# Editing an antibody Fv against HypA

The target is the hydrogenase maturation nickel metallochaperone HypA from Bacillota.

Target sequence, whose residues carry no prefix: MHEGAVCTEIIDIVSRAAAANDIRKVDEIILSVGPYSCLNPGQLNFYFEVAREGTCMAQASILVERDEALTGVSQMYIREIRGE

Starting Fv, numbered sequentially along the heavy (H:) and light (L:) chains: VH: EVQLVESGGGLVQPGRSLRLSCTTSGFTFSDHRMSWFRQAPGKGLEWVGFIASKFFGSTAEYAAFVKGRFTISRDDSRSIAYLQMTSLKPEDTAVYYCSRRDKDEPYKDYWGQGTLVTVSS VL: DILMTQTPLSLSVTPGQPASISCKSSQSVSPIGLEPEFYWYLQKPGQSPQLLIYEVSNRVSGVPERFSGSGSGTDFTLKIRRVEAEDVGVYYCMQLLVTIFTFGQGTKVEIK

The two are predicted to dock like this:
């Protein structure tokens, strides 16, 4: 799992969803990952804190949660985008 | 008072073009995504597309059936959204609505009265 | 393409009796997905559509408590506990997946 690539994809999806929902300031992104995911939340947020600058996510953080129902090694899911 | 008024509908021959306008008032137009929907006579609702607010670069998204035939644009200085339709087909015959969603409290959306487009020989 | 399937397509209800409308999504899943948002609309005769329920189960301000939404995954339900004459019209479910809005076919509700 490459946290930089995951971060890039999250930013793309969240940016498009925010535009569709007029969410001008994203506060938190809830990411669910499977129990066998090698995704490192600290590393992910390290990339995100740099990449989020100049976006509607500039003040946001990613909360990573484990979900036993996600059985794929790379499977992950944005459960919620919290913002205003 | 929030108002949305669609205009520009009418009878048009297949293969021709038509531009619809959504004239708005009562809110800061540039802050909002604007959507177009349609409803063929006696049929269900169908999403046509939206144009994002100025904050998001006024980018547009379209339903698959559009296939490049329609273009959504906005004029923030005049508070008008547009739907430019080209290569019109009989199946494009519908009442076209513009709509704005307000996600603040209270959560609701606003729809215009619609404008009828009839595509027929 | 996403398909939203509503059942029934038509419903004739005695006043004061309950009504239930089902909506199923054909959504497919990618490696990084986004939870879709789910809505119910009512179009009363001769009127533009109006939003009733947002984000599965939240009533829009002014919508009577007899309306309730529920569901998860691909299966969603709108219930009207006691149907009243003012509830007649066509009910639509709608899904928003990232940027794509998809309506169900609609369910016509009539009073018998």

All structures and binding effects described here are computed, and none has been measured.

## L:P36F

L:P36 lies in CDR-L1 and has no steady contact with the target. With phenylalanine there, the mutant ranks far lower than the starting design, which remains the template. No reliable bound structure emerges. Proline restricts the backbone, so it may hold this loop in shape, or the larger ring may not fit.

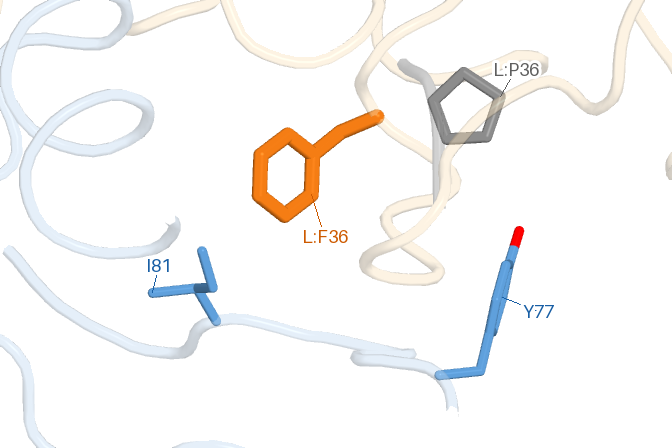
L:P36F laid onto the template's pose near target Y77 and I81, with the old side chain gray, the new one orange and target residues blue. Only one of the repeated predictions is pictured each time, with dashes for its possible hydrogen bonds; the text follows the consensus of the predictions, so the two can differ.

## H:F56V + L:P31F

H:F56 in CDR-H2 rests against target A18, A19, D22, I23, R24 and C56, where a helix gives way to a loop and strand. L:P31 only grazes S74 and M76. The pair is predicted to weaken binding greatly and is dropped. Its placement is uncertain. Valine probably cannot cover the ring's patch, though losing the proline may also matter.

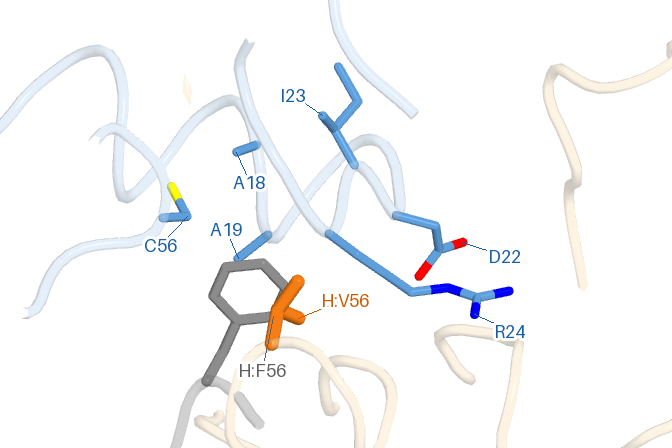
H:F56V with target A18, A19, D22, I23, R24 and C56.

## H:D31M + H:F55Y + H:F56L

H:D31 in CDR-H1 forms a salt bridge with R24, H:F55 leans on R24 and C56, and H:F56 covers the helix end. This mutant is inferior by the score and is set aside. H:M31 contacts R24 and hydrogen-bonds to it through the backbone, H:Y55 keeps only R24, and H:L56 keeps only D22 and C56. Although H:F50 gains A19, thinner packing is a plausible cause.

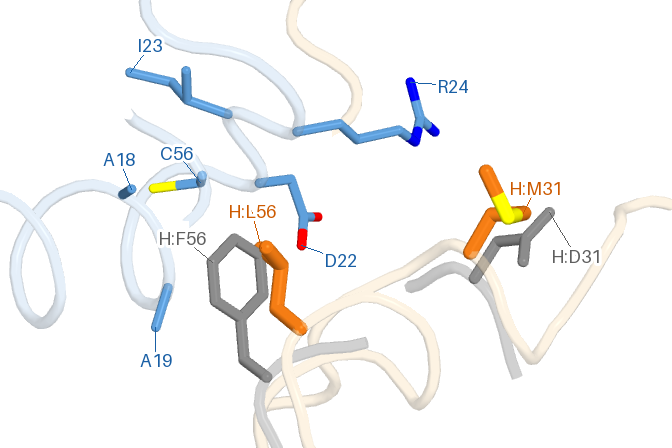
H:F56L and H:D31M with target A18, A19, D22, R24 and C56.

## H:F56Y

This edit adds just a hydroxyl to the ring that spans A18, A19, D22 to R24, and C56. The mutant ranks lower, so H:F56 stays. Tyrosine retains A18, A19 and C56 and hydrogen-bonds to the I23 backbone, but loses the packing along D22 to R24. Accommodating the hydroxyl likely shifts the ring.

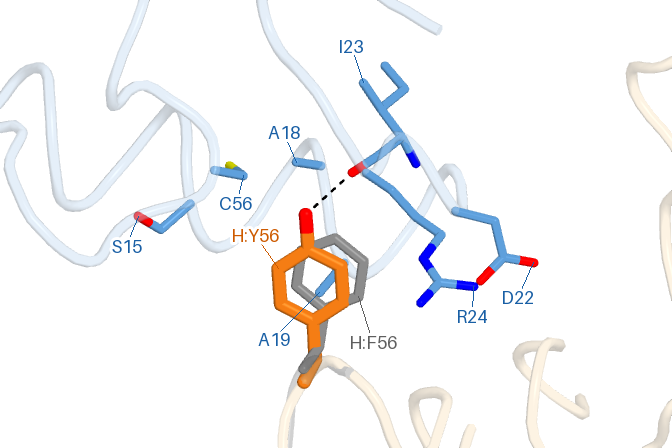
H:F56Y with target A18, A19, I23 and C56.

## H:K103R

H:K103 in CDR-H3 lies against N21 and D22 and hydrogen-bonds to the D22 backbone. Arginine is predicted to strengthen binding, and this mutant becomes the template. H:R103 gives up that bond and rests on N21 and I23, while L:V98 gains contact with I13. The charge is unchanged, so the longer reach and flat guanidinium group may suit this target loop better.

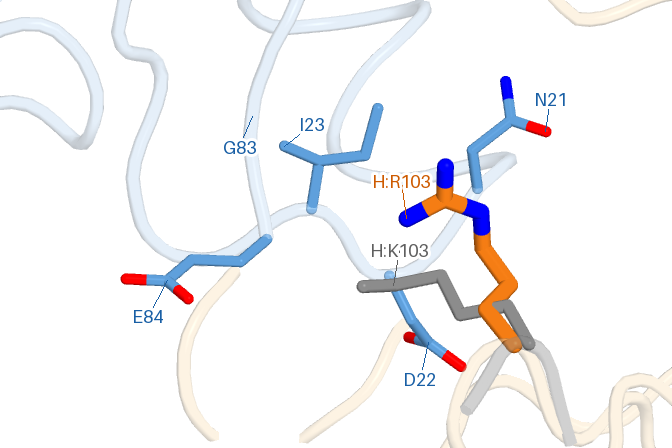
H:K103R with target N21, D22 and I23.

## H:R33L + L:I32T + L:L96V

H:R33 contacts A20, hydrogen-bonds to its backbone, and uses its own backbone to bond with D22. L:I32 sits among V6, E9, I13 and M76, and L:L96 in CDR-L3 brushes N21. The mutant ranks lower and is not kept. H:L33 loses the bond to A20, L:T32 only skims I13 and M76, and L:V96 has no lasting contact. A small polar residue on a mostly hydrophobic patch is a likely cost, though it is not tested alone.

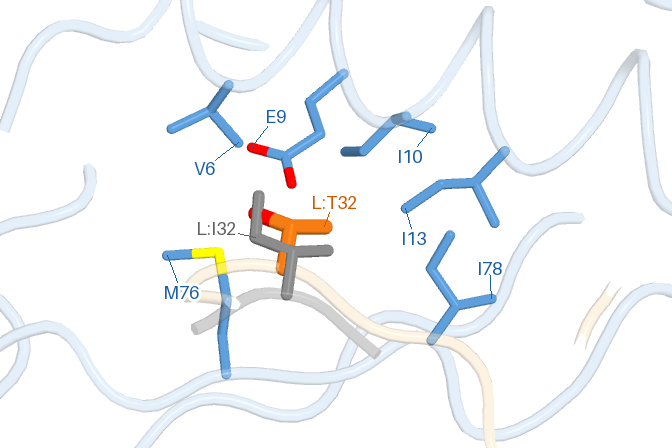
L:I32T with target V6, E9, I13 and M76.

## H:D102E + L:G33F

H:D102 has no steady target contact, while L:G33 shares a backbone hydrogen bond with I78 in a target strand. The pair is superior by the score, and both edits enter the template. L:F33 preserves that bond and adds packing against Y77. H:E102 still has no steady partner, but its neighbour H:R103 gains a bond to the N21 backbone. The aromatic contact is an appealing explanation, although either edit could contribute.

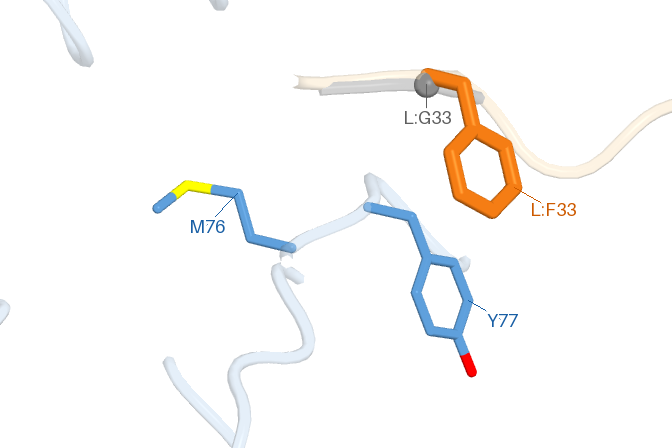
L:G33F with target M76 and Y77.

## H:F55M + H:R103P

H:F55 leans on R24, and H:R103 contacts N21 and I23 while bonding to the N21 backbone. Together the edits are predicted to weaken binding sharply, so the template stands. H:M55 still meets R24, but H:P103 hardly reaches N21. H:F56 loses D22 and I23, although H:R101 gains a bond to N21. Proline removes a long hydrogen-bond donor and may distort CDR-H3.

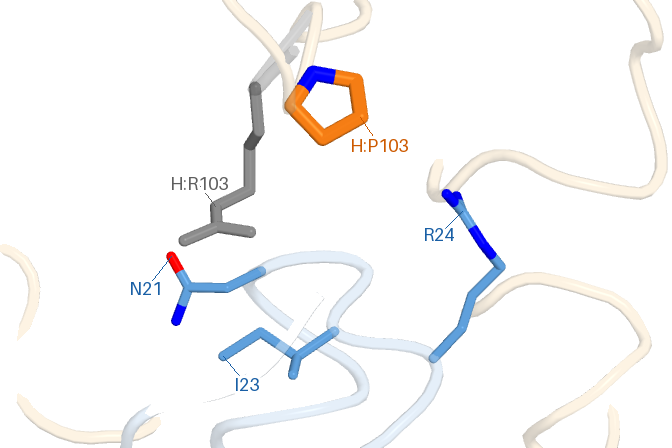
H:R103P with target N21, I23 and R24.

## H:F55W + H:F56K + L:Y39T

H:F55 contacts R24, H:F56 covers the helix end, and L:Y39 in CDR-L1 lightly touches N21. The mutant ranks far lower and is discarded. With no dependable pose, its contacts cannot be read. Putting a charge against A18, A19 and I23 is probably costly, but the other edits may share the blame.

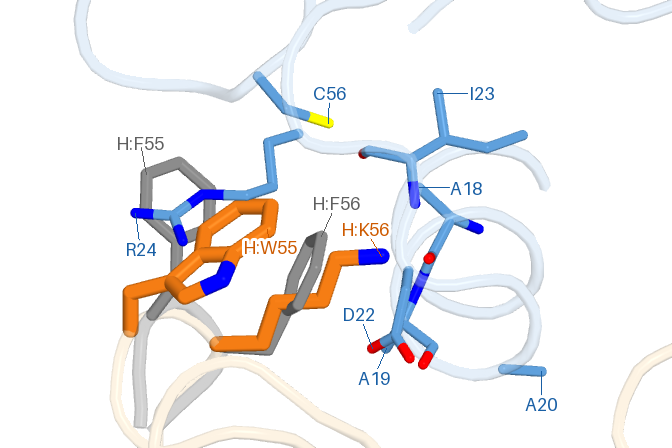
H:F56K and H:F55W laid onto the template's pose near target A18, A19, I23, R24 and C56.

## H:F50I + H:F55D + H:F56Y

Three CDR-H2 phenylalanines change: H:F50 on A20, H:F55 on R24, and H:F56 across the helix end. The result is far inferior by the score, and all three are retained. The mutant cannot be placed with confidence. H:F56Y was already unfavorable alone on an earlier template, and removing two more rings likely deepens the loss.

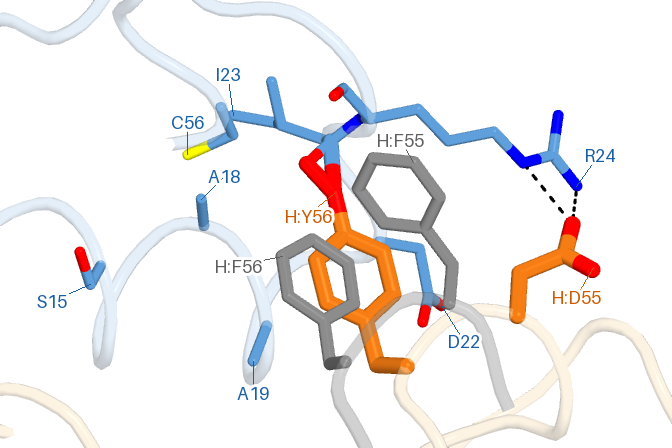
H:F56Y and H:F55D with target A18, A19, D22, R24 and C56.

## H:F50L

H:F50 presses against A20 in the target helix. Leucine alone is predicted to weaken binding greatly and is rejected. H:L50 scarcely reaches A20, and new contacts from L:E35 to Y77 and L:T99 to A20 do not compensate. Alanine offers only a methyl group, so the binder may need a large, flat side chain to close the gap.

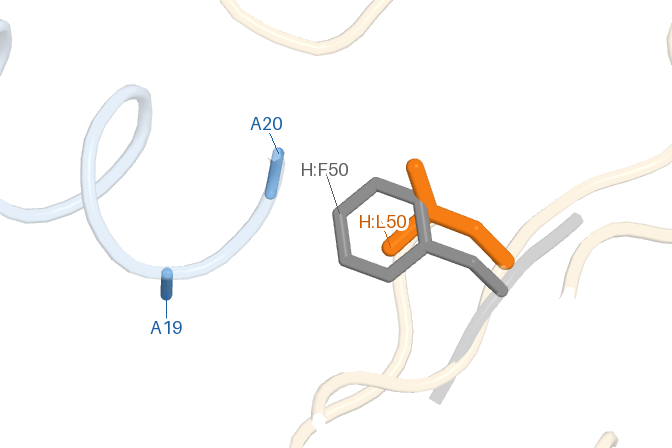
H:F50L with target A19 and A20.

## H:F56I

Isoleucine replaces the ring lying across A18, A19, D22 to R24, and C56. The mutant ranks lower, leaving the template unchanged. H:I56 holds only A19 and D22, while H:F50 and H:A52 pick up A19. Hydrophobicity alone seems insufficient, since a branched side chain covers less of this surface than phenylalanine.

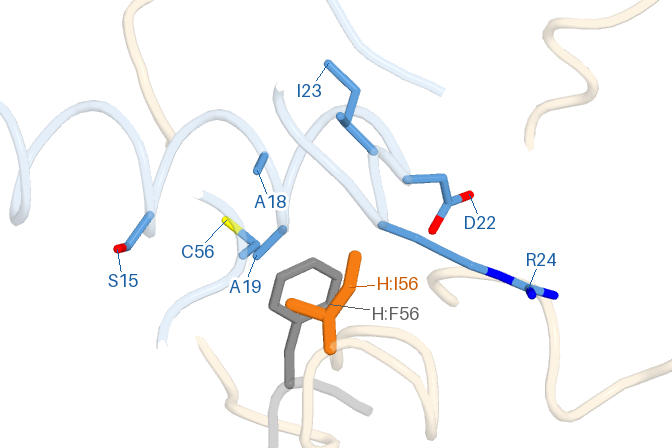
H:F56I with target A18, A19, D22, I23, R24 and C56.

## H:H32Y

H:H32 in CDR-H1 only grazes D22. Tyrosine is inferior by the score and is not adopted. Its own contact is just as slight, but H:F56 loses C56, and H:R103 leaves N21 for D22, close to the positive R24. H:D31 gains a backbone bond to R24. The cost appears indirect, perhaps because the bigger ring displaces its neighbours and brings like charges together.

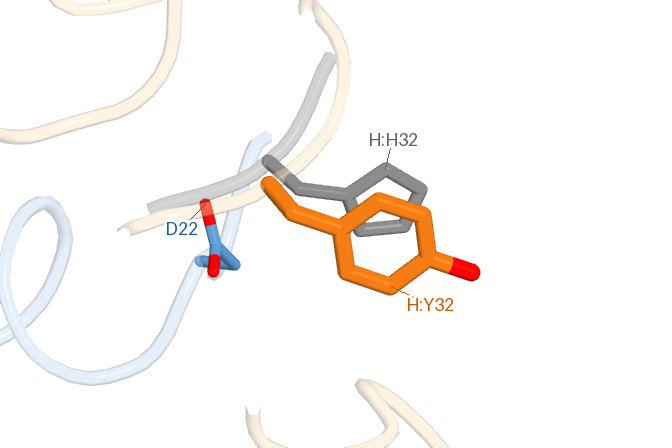
H:H32Y with target D22.

## H:R101K + L:F33L

H:R101 in CDR-H3 brushes D22, while L:F33 lies on Y77 and pairs with the I78 backbone. This mutant ranks far lower and is dropped. H:K101 has no steady contact. L:L33 keeps Y77 and I78 and adds a backbone bond to M76, and L:E35 gains a salt bridge with R79. However, the heavy chain loses the H:R33 bond to D22, the H:R103 bond to N21 and the H:F56 contact with C56. Those losses may outweigh the gains, but which edit causes them is unresolved.

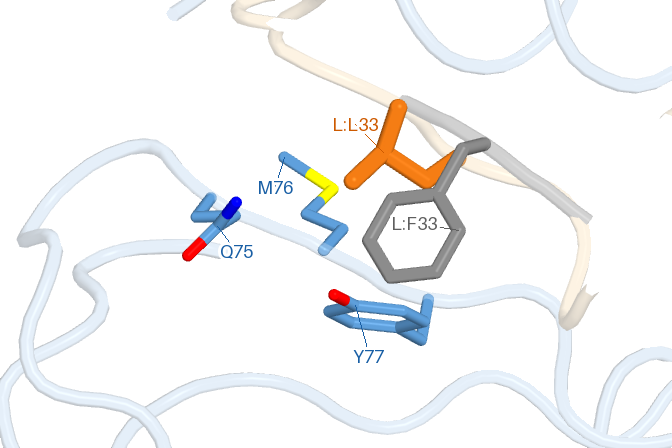
L:F33L with target Q75, M76 and Y77.

## H:H32K + H:R33A + L:P31G

H:H32 skims D22, and L:P31 skims S74 and M76. H:R33 contacts A20 and hydrogen-bonds to both A20 and D22. The combination is predicted to strengthen binding and becomes the template. H:K32 and L:G31 remain marginal contacts, and H:A33 keeps only its backbone bond to D22. Elsewhere, H:R101 now bonds to N21 and the A20 backbone, and framework residue H:E61 forms a salt bridge with R16. Removing a bulky arginine may let the helix settle closer, or glycine may relax CDR-L1. The contributions cannot be separated.

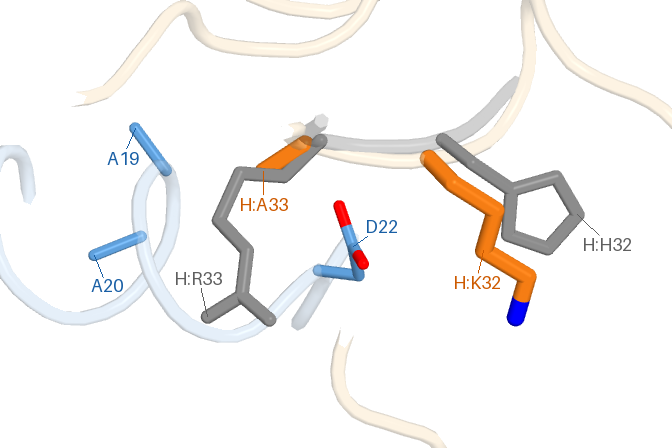
H:R33A and H:H32K with target A19, A20 and D22.

## H:D31E

H:D31 holds a salt bridge with R24, and glutamate lengthens the side chain by one carbon. The mutant ranks about level with the template, which keeps aspartate. H:E31 only grazes D22 and R24, and H:R101 loses its bond to A20. The salt bridge therefore seems to add little, as is common for ion pairs exposed to water.

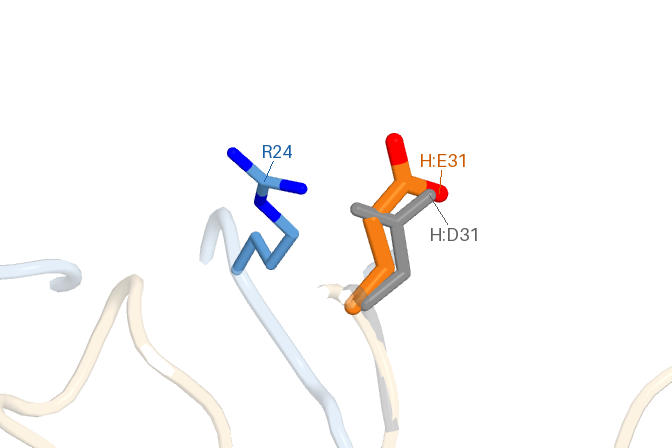
H:D31E with target R24.

## H:R101N

H:R101 hydrogen-bonds to N21 and the A20 backbone. Asparagine leaves predicted binding essentially unchanged and is not carried forward. H:N101 has no steady contact, while H:A33 now meets A20. Either this packing compensates or the bonds are worth little, which cautions against crediting them for the earlier gain.

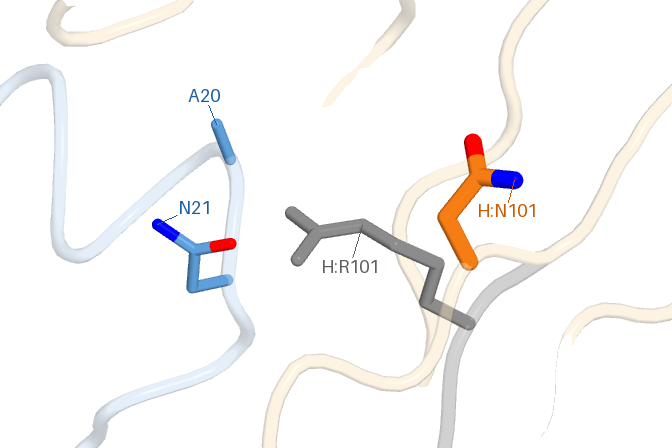
H:R101N with target A20 and N21.

## L:E35R

L:E35 lies against Y77 and R79 and shares a backbone hydrogen bond with I78. The charge reversal is about equal by the score, so the template stays. L:R35 preserves these contacts and adds a bond to the R79 backbone, while H:R101 loses its bond to A20. Backbone pairing and a long side chain appear to matter more here than charge.

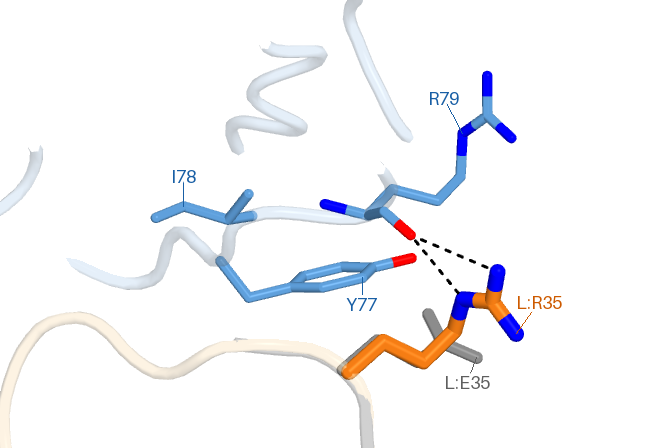
L:E35R with target Y77, I78 and R79.

## The final design and what the target favors

The best design carries H:H32K + H:R33A + H:D102E + H:K103R + L:P31G + L:G33F. It ranks far higher than the start, and its interface is predicted with confidence.

Final sequence: VH: EVQLVESGGGLVQPGRSLRLSCTTSGFTFSDKAMSWFRQAPGKGLEWVGFIASKFFGSTAEYAAFVKGRFTISRDDSRSIAYLQMTSLKPEDTAVYYCSRRERDEPYKDYWGQGTLVTVSS VL: DILMTQTPLSLSVTPGQPASISCKSSQSVSGIFLEPEFYWYLQKPGQSPQLLIYEVSNRVSGVPERFSGSGSGTDFTLKIRRVEAEDVGVYYCMQLLVTIFTFGQGTKVEIK

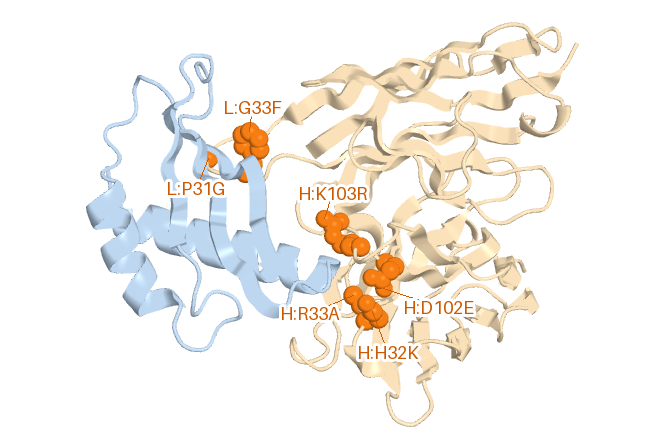
The whole final complex, with the target pale blue, the binder pale orange and side chains that differ from the start as orange spheres.

The predictions favor a binder that grips two surfaces. At the helix end and loop, from target A18 to R24, they favor phenylalanine at H:50 and H:56 and arginine at H:103, each supported by single edits. H:F55 covers R24, though it is only tested in combination. Alanine at H:33 is enough to keep the backbone bond to D22, and is favored together with H:K32 and L:G31.

Along the strand from M76 to R79, the predictions favor CDR-L1 pairing its backbone with I78 through L:33 and L:35. The best model places hydrophobic L:I32 against V6, I13 and M76, aromatic L:F33 on Y77, and L:L34 on I78 and I81, although none of these side chains is tested alone. L:V98, L:T99 and acidic H:E61 meet the helix around R16.

The modelled results argue against aliphatic or polar replacements for H:F56, leucine at H:50, tyrosine at H:32 and phenylalanine in place of L:P36. They tolerate glutamate at H:31, asparagine at H:101 and either charge at L:35, suggesting that close packing matters more on this target than any one of those side chains' salt bridges or hydrogen bonds.